How does a protein grip a surface made mostly of loops? This site, on an alpha/beta hydrolase family protein from Actinomycetes, mixed glycines, which offer little but backbone, with acidic side chains that are costly to pull out of water and a few tryptophan and proline rings. We will follow a nanobody as it was mutated against that surface. Every structure and outcome here was computed, and nothing was measured at the bench.

The target: MAGTRQILFIQGGGAGAHDEWDDKLFDSLKRELGDGYEVRYPRMPDEDDPSYARWSAAIRREMTALDDGAVVAGHSVGATILINALAERPPEPELRAIVLIAAPFVGAGGWPGDEFELPHDLGARLPQGVPVHVFHGLQDETAPPSHAALYARAIPHAQLHRLPGRDHQLDNDLSEVAKTISPNDLGPRHPGIAKSPQPS

The starting nanobody, numbered sequentially along its chain: EVQLLESGGGEVQPGGSLRLSCAASGFTFSKYWMHWYRQAPGKQREWVSTIASTGATGYAESVKGRFTISRDNAKNTLYLQMSSLRAEDTAVYYCARREYLFGPGDVWGQGTLVTVKP

In silico complex, binder last:
């Protein structure tokens, strides 16, 4: 941790996803996190026709360049592919957190299975001890908000963040995501506890 | 130019059946995933069912076992067969085109009303 903390941010799919849609999410994340963070935003291959094989290979290559303590985040289909790649085999760096933003769930109760189908024991396959945060806008008409609950069931240790009034892009505002990533910037001794640390 | 036109809505008694159709034009229908959504009065639009370009299907828990999505690529038509209808199924039903698993820029139909009488 000799300076800049690293975040790998994986785009969603569709023509223009990297340069016209999710660049605004990337910019929001950079702005909210500030100069203490390096946000990596690699271009995924054939963004208008995502392939699990090509995208997971690209994601794994990007992860080999990360320091231990990096955060990995994905938007939309990028989140679905990211979490599936992490379940398939462990990443080389030790991750600090995994963040899924507006992720469709591919499997039982969600969208139909194909090459993106998530394993039924998803949570058990993820890196041990790494927090998972699932963010979903309640006004999302692209990836159904009901899919966030499917992730919460599949990953029992995940923390679910339902955001009222927000669409598939979270209205291009990743301030809640940034707060989750940087809670320790308040002080060195305790992490940002998303839940209340003590009952009354 | 890209158009989706729903039909087949109407009034039905509880436990009844209804078949919705969605006629698609202006794009290569067989290449796209197609979806049904619905919007009940005073509620946000919610996902009902999806059929992939491969024919694989998915359903929301509230309709699983009662609704069947299908497609006829030769006729550029999406279908929703609804059975065992309940009062809570009363909604405007929309078909939608989504590009694969992603992206804004979706196309919606105008909707067709399904009313399940108490």
């Amino acid at each position: 941790m000799a300076g800049t903390r690293q975040i790998l941010f994986i785009q969603g799919g569709g023509a223009g996803a990297h340069d016209e849609w999710d660049d605004k999410l990337f910019d929001s994340l950079k702005r909210e996190l500030g100069d203490g963070y390096e946000v990596r935003y690699p271009r995924m291959p054939d963004e208008d026709d995502p392939s699990y094989a090509r995208w997971s290979a690209a994601i794994r290559r990007e992860m080999t360049a990360l320091d231990d303590g990096a955060v990995v985040a994905g938007h939309s289909v990028g989140a679905t592919i990211l979490i599936n790649a992490l379940a398939e085999r462990p990443p080389e760096p030790e991750l600090r957190a995994i963040v899924l933003i507006a992720a469709p769930f591919v499997g039982a109760g969600g969208w139909p299975g194909d090459e993106f189908e998530l394993p039924h024991d998803l949570g058990a396959r993820l890196p041990q001890g790494v927090p998972v945060h699932v963010f979903h806008g309640l006004q999302d008409e692209t990836a159904p908000p009901s899919h966030a609950a499917l992730y919460a069931r599949a990953i029992p240790h995940a923390q679910l963040h339902r955001l009222p009034g927000r669409d598939h892009q979270l209205d291009n505002d990743l301030s809640e995501v940034a707060k989750t990533i940087s809670p320790n910037d308040l002080g060195p001794r305790h992490p940002g506890i998303a839940k209340s640390p003590q009952p009354s | 130019e890209v158009q989706l036109l729903e039909s087949g809505g109407g009034e039905v008694q509880p436990g009844g059946s209804l078949r919705l159709s969605c006629a698609a034009s202006g794009f290569t229908f067989s290449k796209y995933w197609m979806h049904w959504y619905r919007q009940a009065p005073g509620k946000q639009r919610e996902w009902v069912s999806t059929i992939a370009s491969t024919g694989a299907t998915g359903y929301a828990e509230s309709v699983k076992g009662r609704f069947t999505i299908s497609r006829d690529n030769a006729k550029n038509t999406l279908y929703l067969q609804m059975s065992s209808l309940r009062a809570e199924d009363t909604a405007v039903y929309y078909c939608a085109r989504r590009e694969y698993l992603f992206g804004p820029g979706d196309v919606w139909g105008q909707g067709t009303l399904v009313t399940v009488k108490p």

At the outset, the binder's W33, H35, W47 and T50 gathered around target W111 and P112. Its framework residues Y37 and Q44 hydrogen-bonded to the target backbone, and R45 formed a salt bridge with target E141. The binder's CDR3 loop reached across to target G13, W21, V77 and F116. Each step began from the best design so far, the working design.

The first step, L101V, was predicted to impair binding. Leucine had rested against target V77, W111 and F116. The shorter valine kept V77 and found G13 but gave up the aromatic rings, and binder R45 lost its salt bridge.

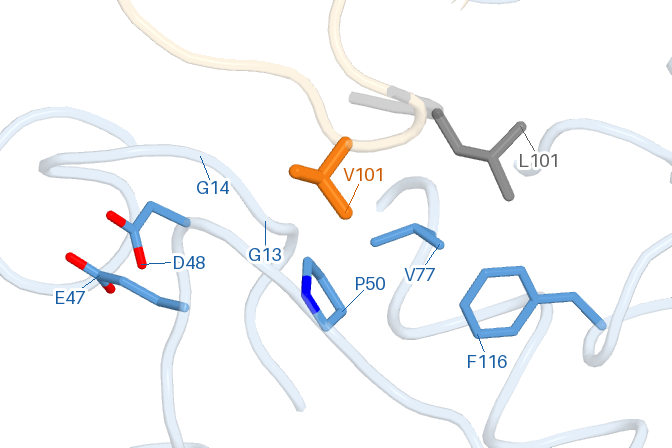
L101V near target G13, V77 and F116, with the old side chain gray, the new one orange and target residues blue. Throughout, dashed lines are the polar contacts of just the one model drawn; the description keeps to bonds found in a majority of the models.

Together, A52Y, R98T and Y100F underperformed badly in silico. The binder could no longer be placed reliably. Its R98 had hydrogen-bonded to the backbone of target E141, perhaps beyond a threonine's reach, but any of these mutations could have been responsible.

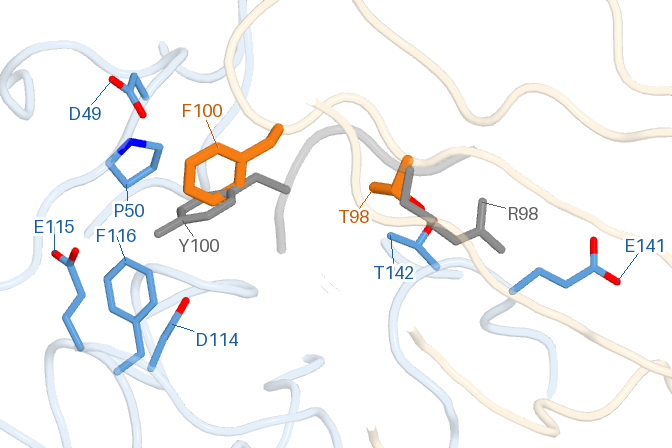
Y100F and R98T, laid onto the earlier pose, near target F116, E141 and T142.

P104F was inferior by the score. Phenylalanine kept proline's contact with target W21 and added G13 and A17, yet the binder's R45 salt bridge disappeared. The bulky ring may have bought local packing at a cost elsewhere.

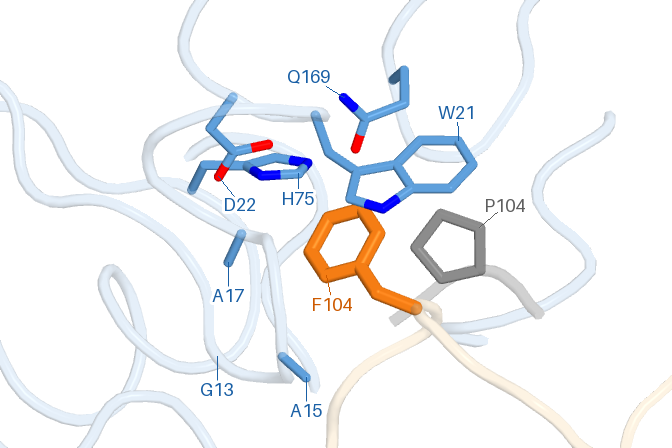
P104F beside target G13, A17 and W21.

G58A, in CDR2, was predicted to impair binding severely. Glycine had just grazed target G110 and P112, and one added methyl group left no dependable pose. Tight space or a backbone preference for glycine might have been the cause.

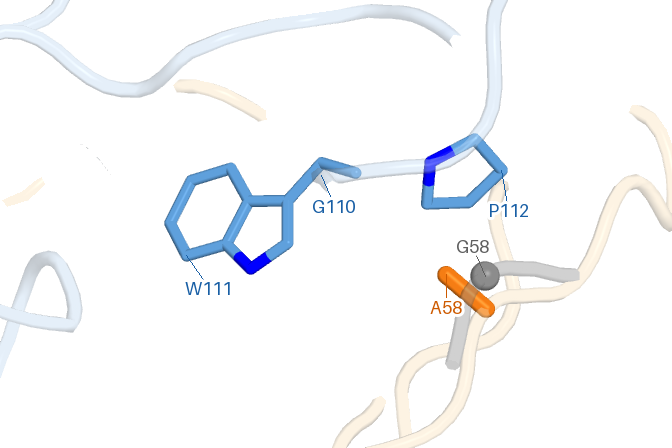
G58A beside target G110, W111 and P112.

G103Y left the score about level and was not kept. Glycine had brushed target G13, and the tyrosine ring found no lasting partner.

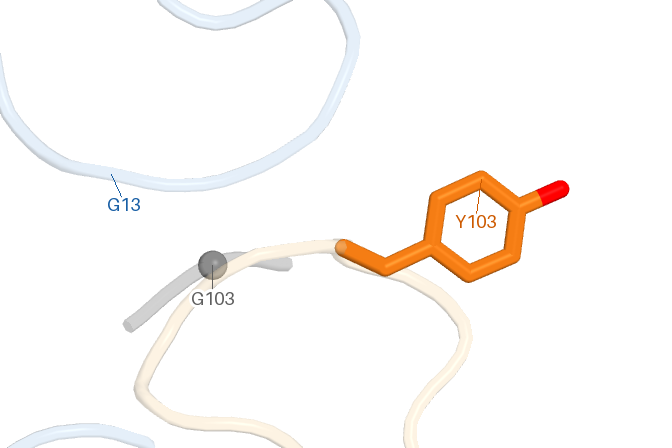
G103Y near target G13.

Y100S outperformed the starting sequence in silico and became the working design. Tyrosine had leaned on target F116, whereas serine only skimmed W111, and neighbouring binder L101 gained a contact with target V106. Possibly the smaller residue let CDR3 settle more comfortably.

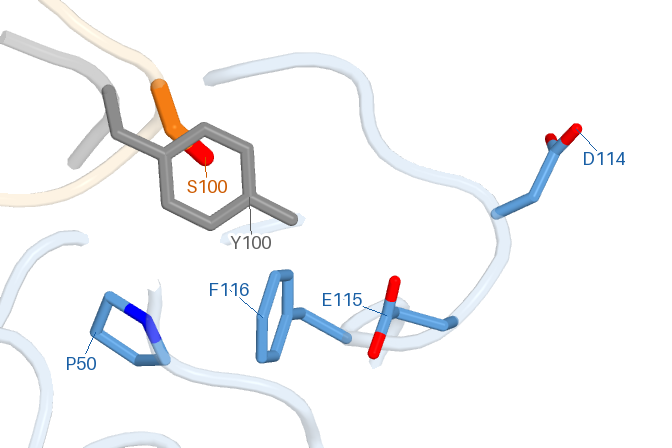
Y100S near target P50, D114 and F116.

Combining S53T, T54S and D106F made little difference in silico, so the working design stood. Positions 53 and 54 had no stable target contact before or after. Binder F106 met target T142, while R98 traded its hold on target E141 and T142 for W111, and binder A56 left target P112. Gains and losses may have cancelled.

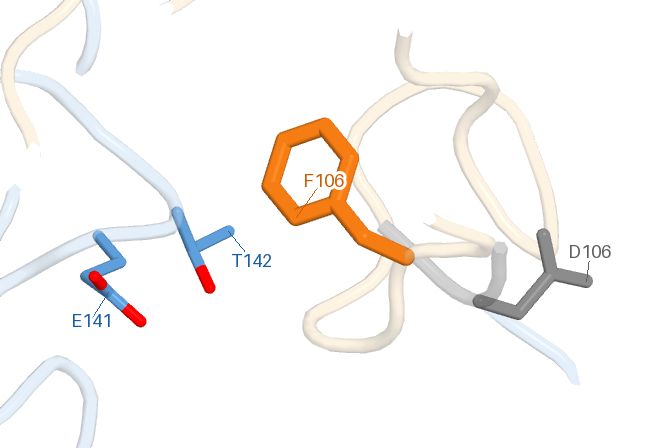
D106F beside target E141 and T142.

The next step joined R98F, L101V and D106F, and was superior by the score. All three were carried forward. F98 gave up arginine's backbone hydrogen bond and lay against target W111, F106 covered target T142, and V101 withdrew from leucine's hydrophobic partners to the fringe of target D48 and D49. Binder W33 also gained target W111, and binder P104 gained target G14. Since L101V had hurt alone and D106F had come in a neutral set, F98 was a tempting explanation, but it was never tested by itself.

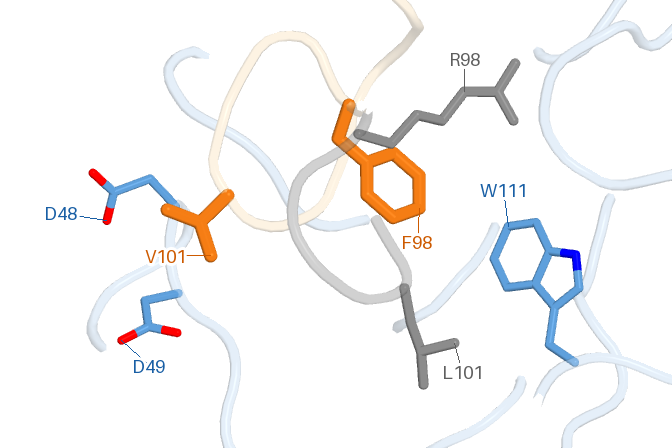
L101V and R98F near target D48, D49 and W111, with the old binder laid onto the new pose.

S100N underperformed this new working design in silico. Serine had sat lightly by target G14, A15 and D48. Asparagine pressed onto G14 and A15 while binder P104 lost G14, suggesting competition for that stretch of backbone.

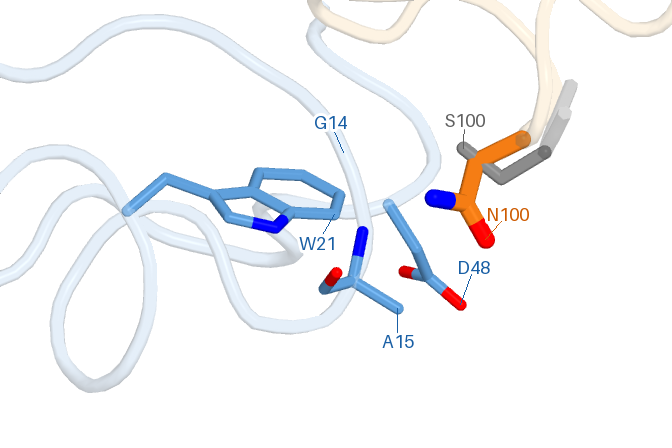
S100N near target G14, A15 and D48.

S100F was far inferior by the score. The ring lay on target G13 and G14, but binder F102 lost target P50, and P104 again lost G14. With the tyrosine and asparagine results, this suggested that position 100 suited a small side chain.

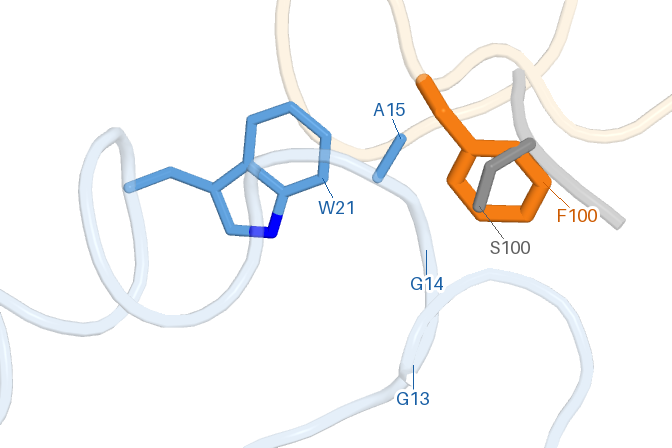
S100F near target G13, G14 and A15, with the old binder laid onto the new pose.

T50F was predicted to impair binding greatly. Threonine had nestled against target P112, and with phenylalanine no trustworthy complex emerged. The ring probably did not fit that niche.

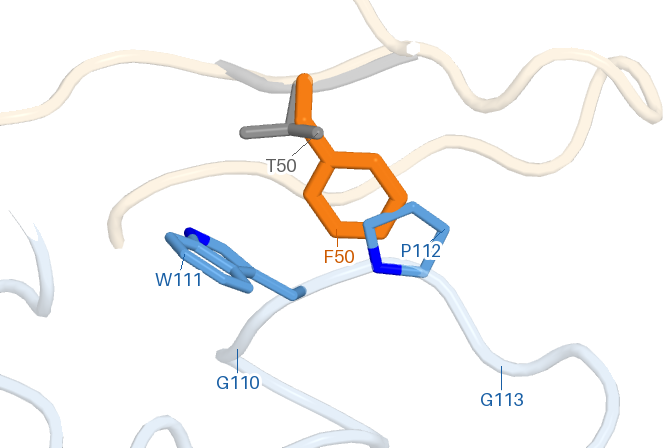
T50F, laid onto the earlier pose, beside target W111 and P112.

With T50I, T57L and F98V, the design underperformed heavily in silico, and its placement was uncertain. The old residues had all lain on or near target W111 or P112, so the blame could not be divided.

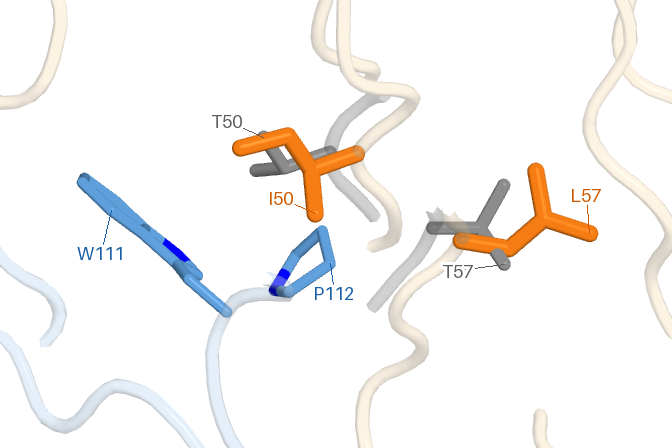
T50I and T57L beside target W111 and P112.

W33V, G58L and G103R together were also far inferior by the score, without a reliable pose. Removing the binder's tryptophan from target W111 and P112 was one plausible cause, and replacing glycine 58 beside the same loop was another.

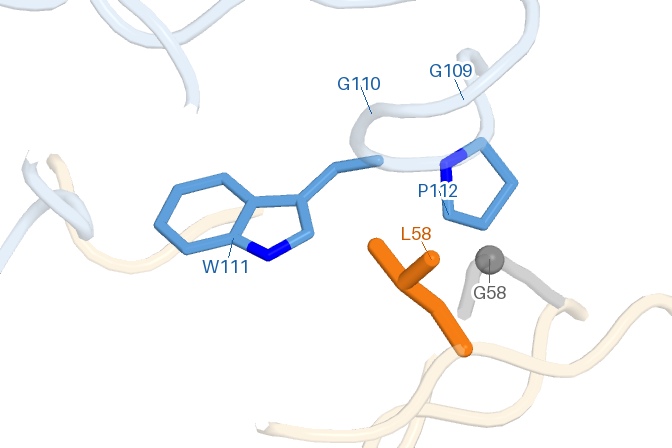
G58L near target G109, G110, W111 and P112.

T57V scored about the same as the working design and was set aside. Either side chain only grazed target P112, so the hydroxyl seemed to matter little here.

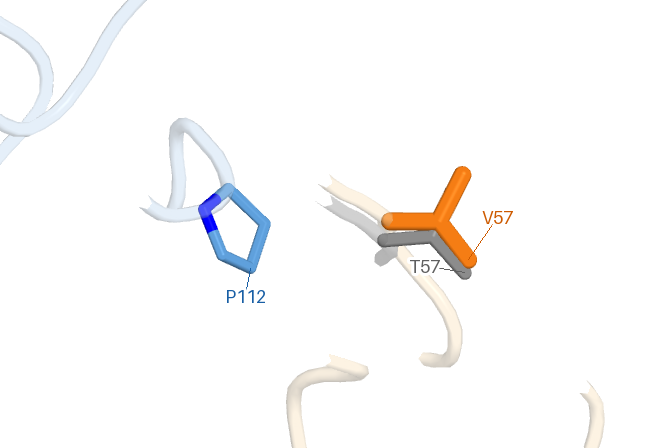
T57V near target P112.

A56G, G58A and P104H were jointly predicted to impair binding. Position 56 stayed at the edge of target P112, and A58 pressed on target W111 and P112. H104 kept target W21, exchanged G14 for A17 and hydrogen-bonded to Q169. These contacts did not explain the decline, though they showed that alanine at 58 could be accommodated in this setting.

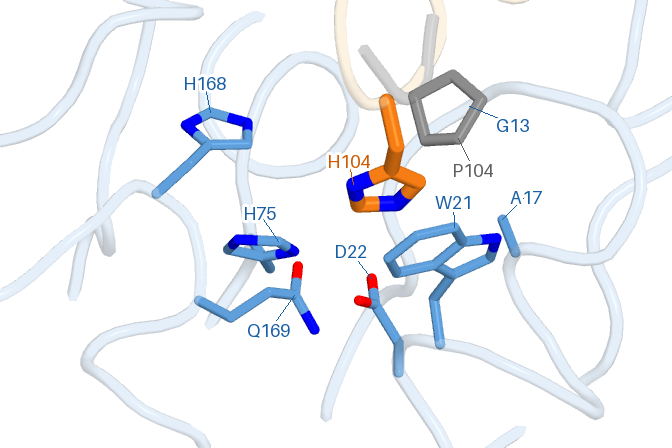
P104H among target A17, W21 and Q169.

T50V underperformed by a wide margin in silico. Valine kept target P112 and added W111, but the binder lost contacts from W47 to target G110, from F102 to P50 and from P104 to G14. Valine is nearly threonine's shape, with a methyl in place of the hydroxyl, so position 50 appeared to need threonine's polarity as well as its size.

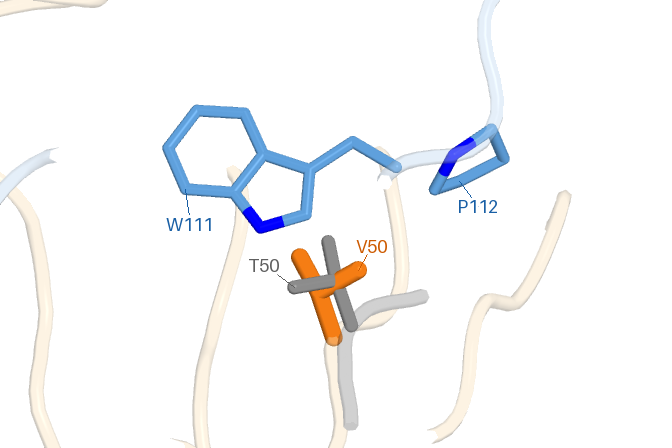
T50V beside target W111 and P112.

P104L was predicted to improve binding and entered the working design. Leucine kept target G14 and W21, added A17 and made a backbone-to-backbone hydrogen bond with G13. Proline has no amide hydrogen to donate, but phenylalanine and histidine do, and neither had formed this bond in its own background. Leucine's flexible, nonaromatic side chain may have let the backbones meet.

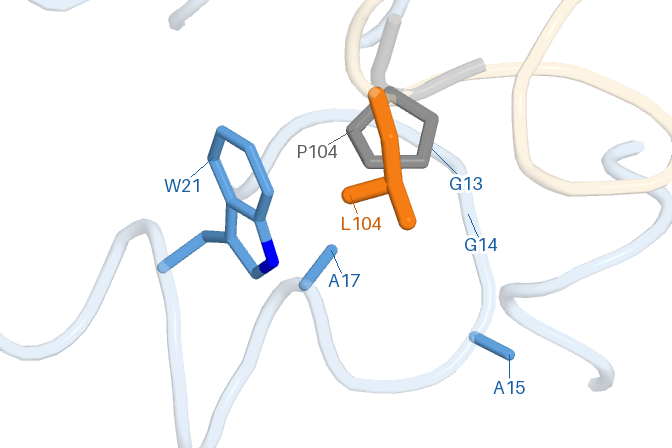
P104L among target G13, G14, A17 and W21.

T57V, tried again on this background, left the score essentially unchanged and was not adopted. As before, both residues merely skirted target P112.

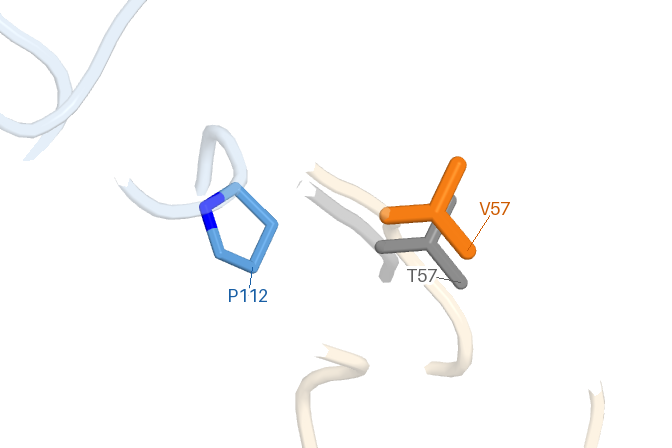
T57V beside target P112.

The best design overall therefore carried R98F, Y100S, L101V, P104L and D106F. It was far superior to the start by the score, and its interface was predicted with confidence.

Its sequence: EVQLLESGGGEVQPGGSLRLSCAASGFTFSKYWMHWYRQAPGKQREWVSTIASTGATGYAESVKGRFTISRDNAKNTLYLQMSSLRAEDTAVYYCARFESVFGLGFVWGQGTLVTVKP

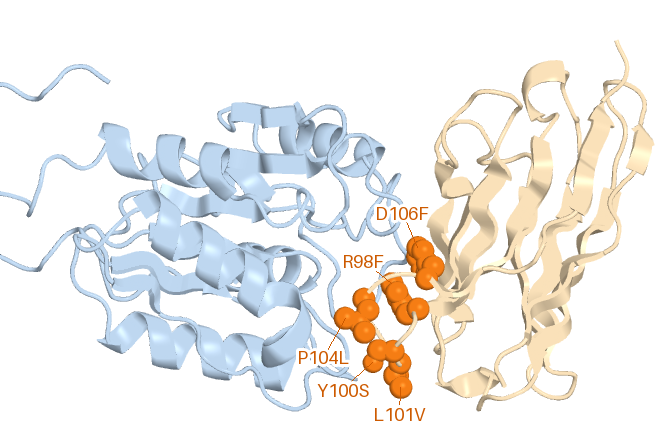
The final complex, with the target pale blue, the binder pale orange and side chains that differ from the start as orange spheres.

So what did this target want from a binder? The predictions favored a largely aromatic cradle for target W111 and P112, built from binder W33, H35, W47 and F98, with threonine at 50, alanine at 52 and glycine nearby at 58. Along target L138 to T142, they favored polar framework partners, Y37, Q44 and a salt-bridging R45, with F106 alongside. The target's G13 to A15 stretch was held through its backbone, by hydrogen bonds from a small serine at binder position 100 and with the main chain of F102 and L104. The side chain of F102 covered target P50 and V77, and that of L104 reached target A17 and W21.

The predictions disfavored larger residues at 100, hydrophobic replacements at 50, the loss of glycine at 58 and, where tried, aromatic rings at 104. A mutation that added contacts of its own often cost others elsewhere, so each had to be judged across the whole interface.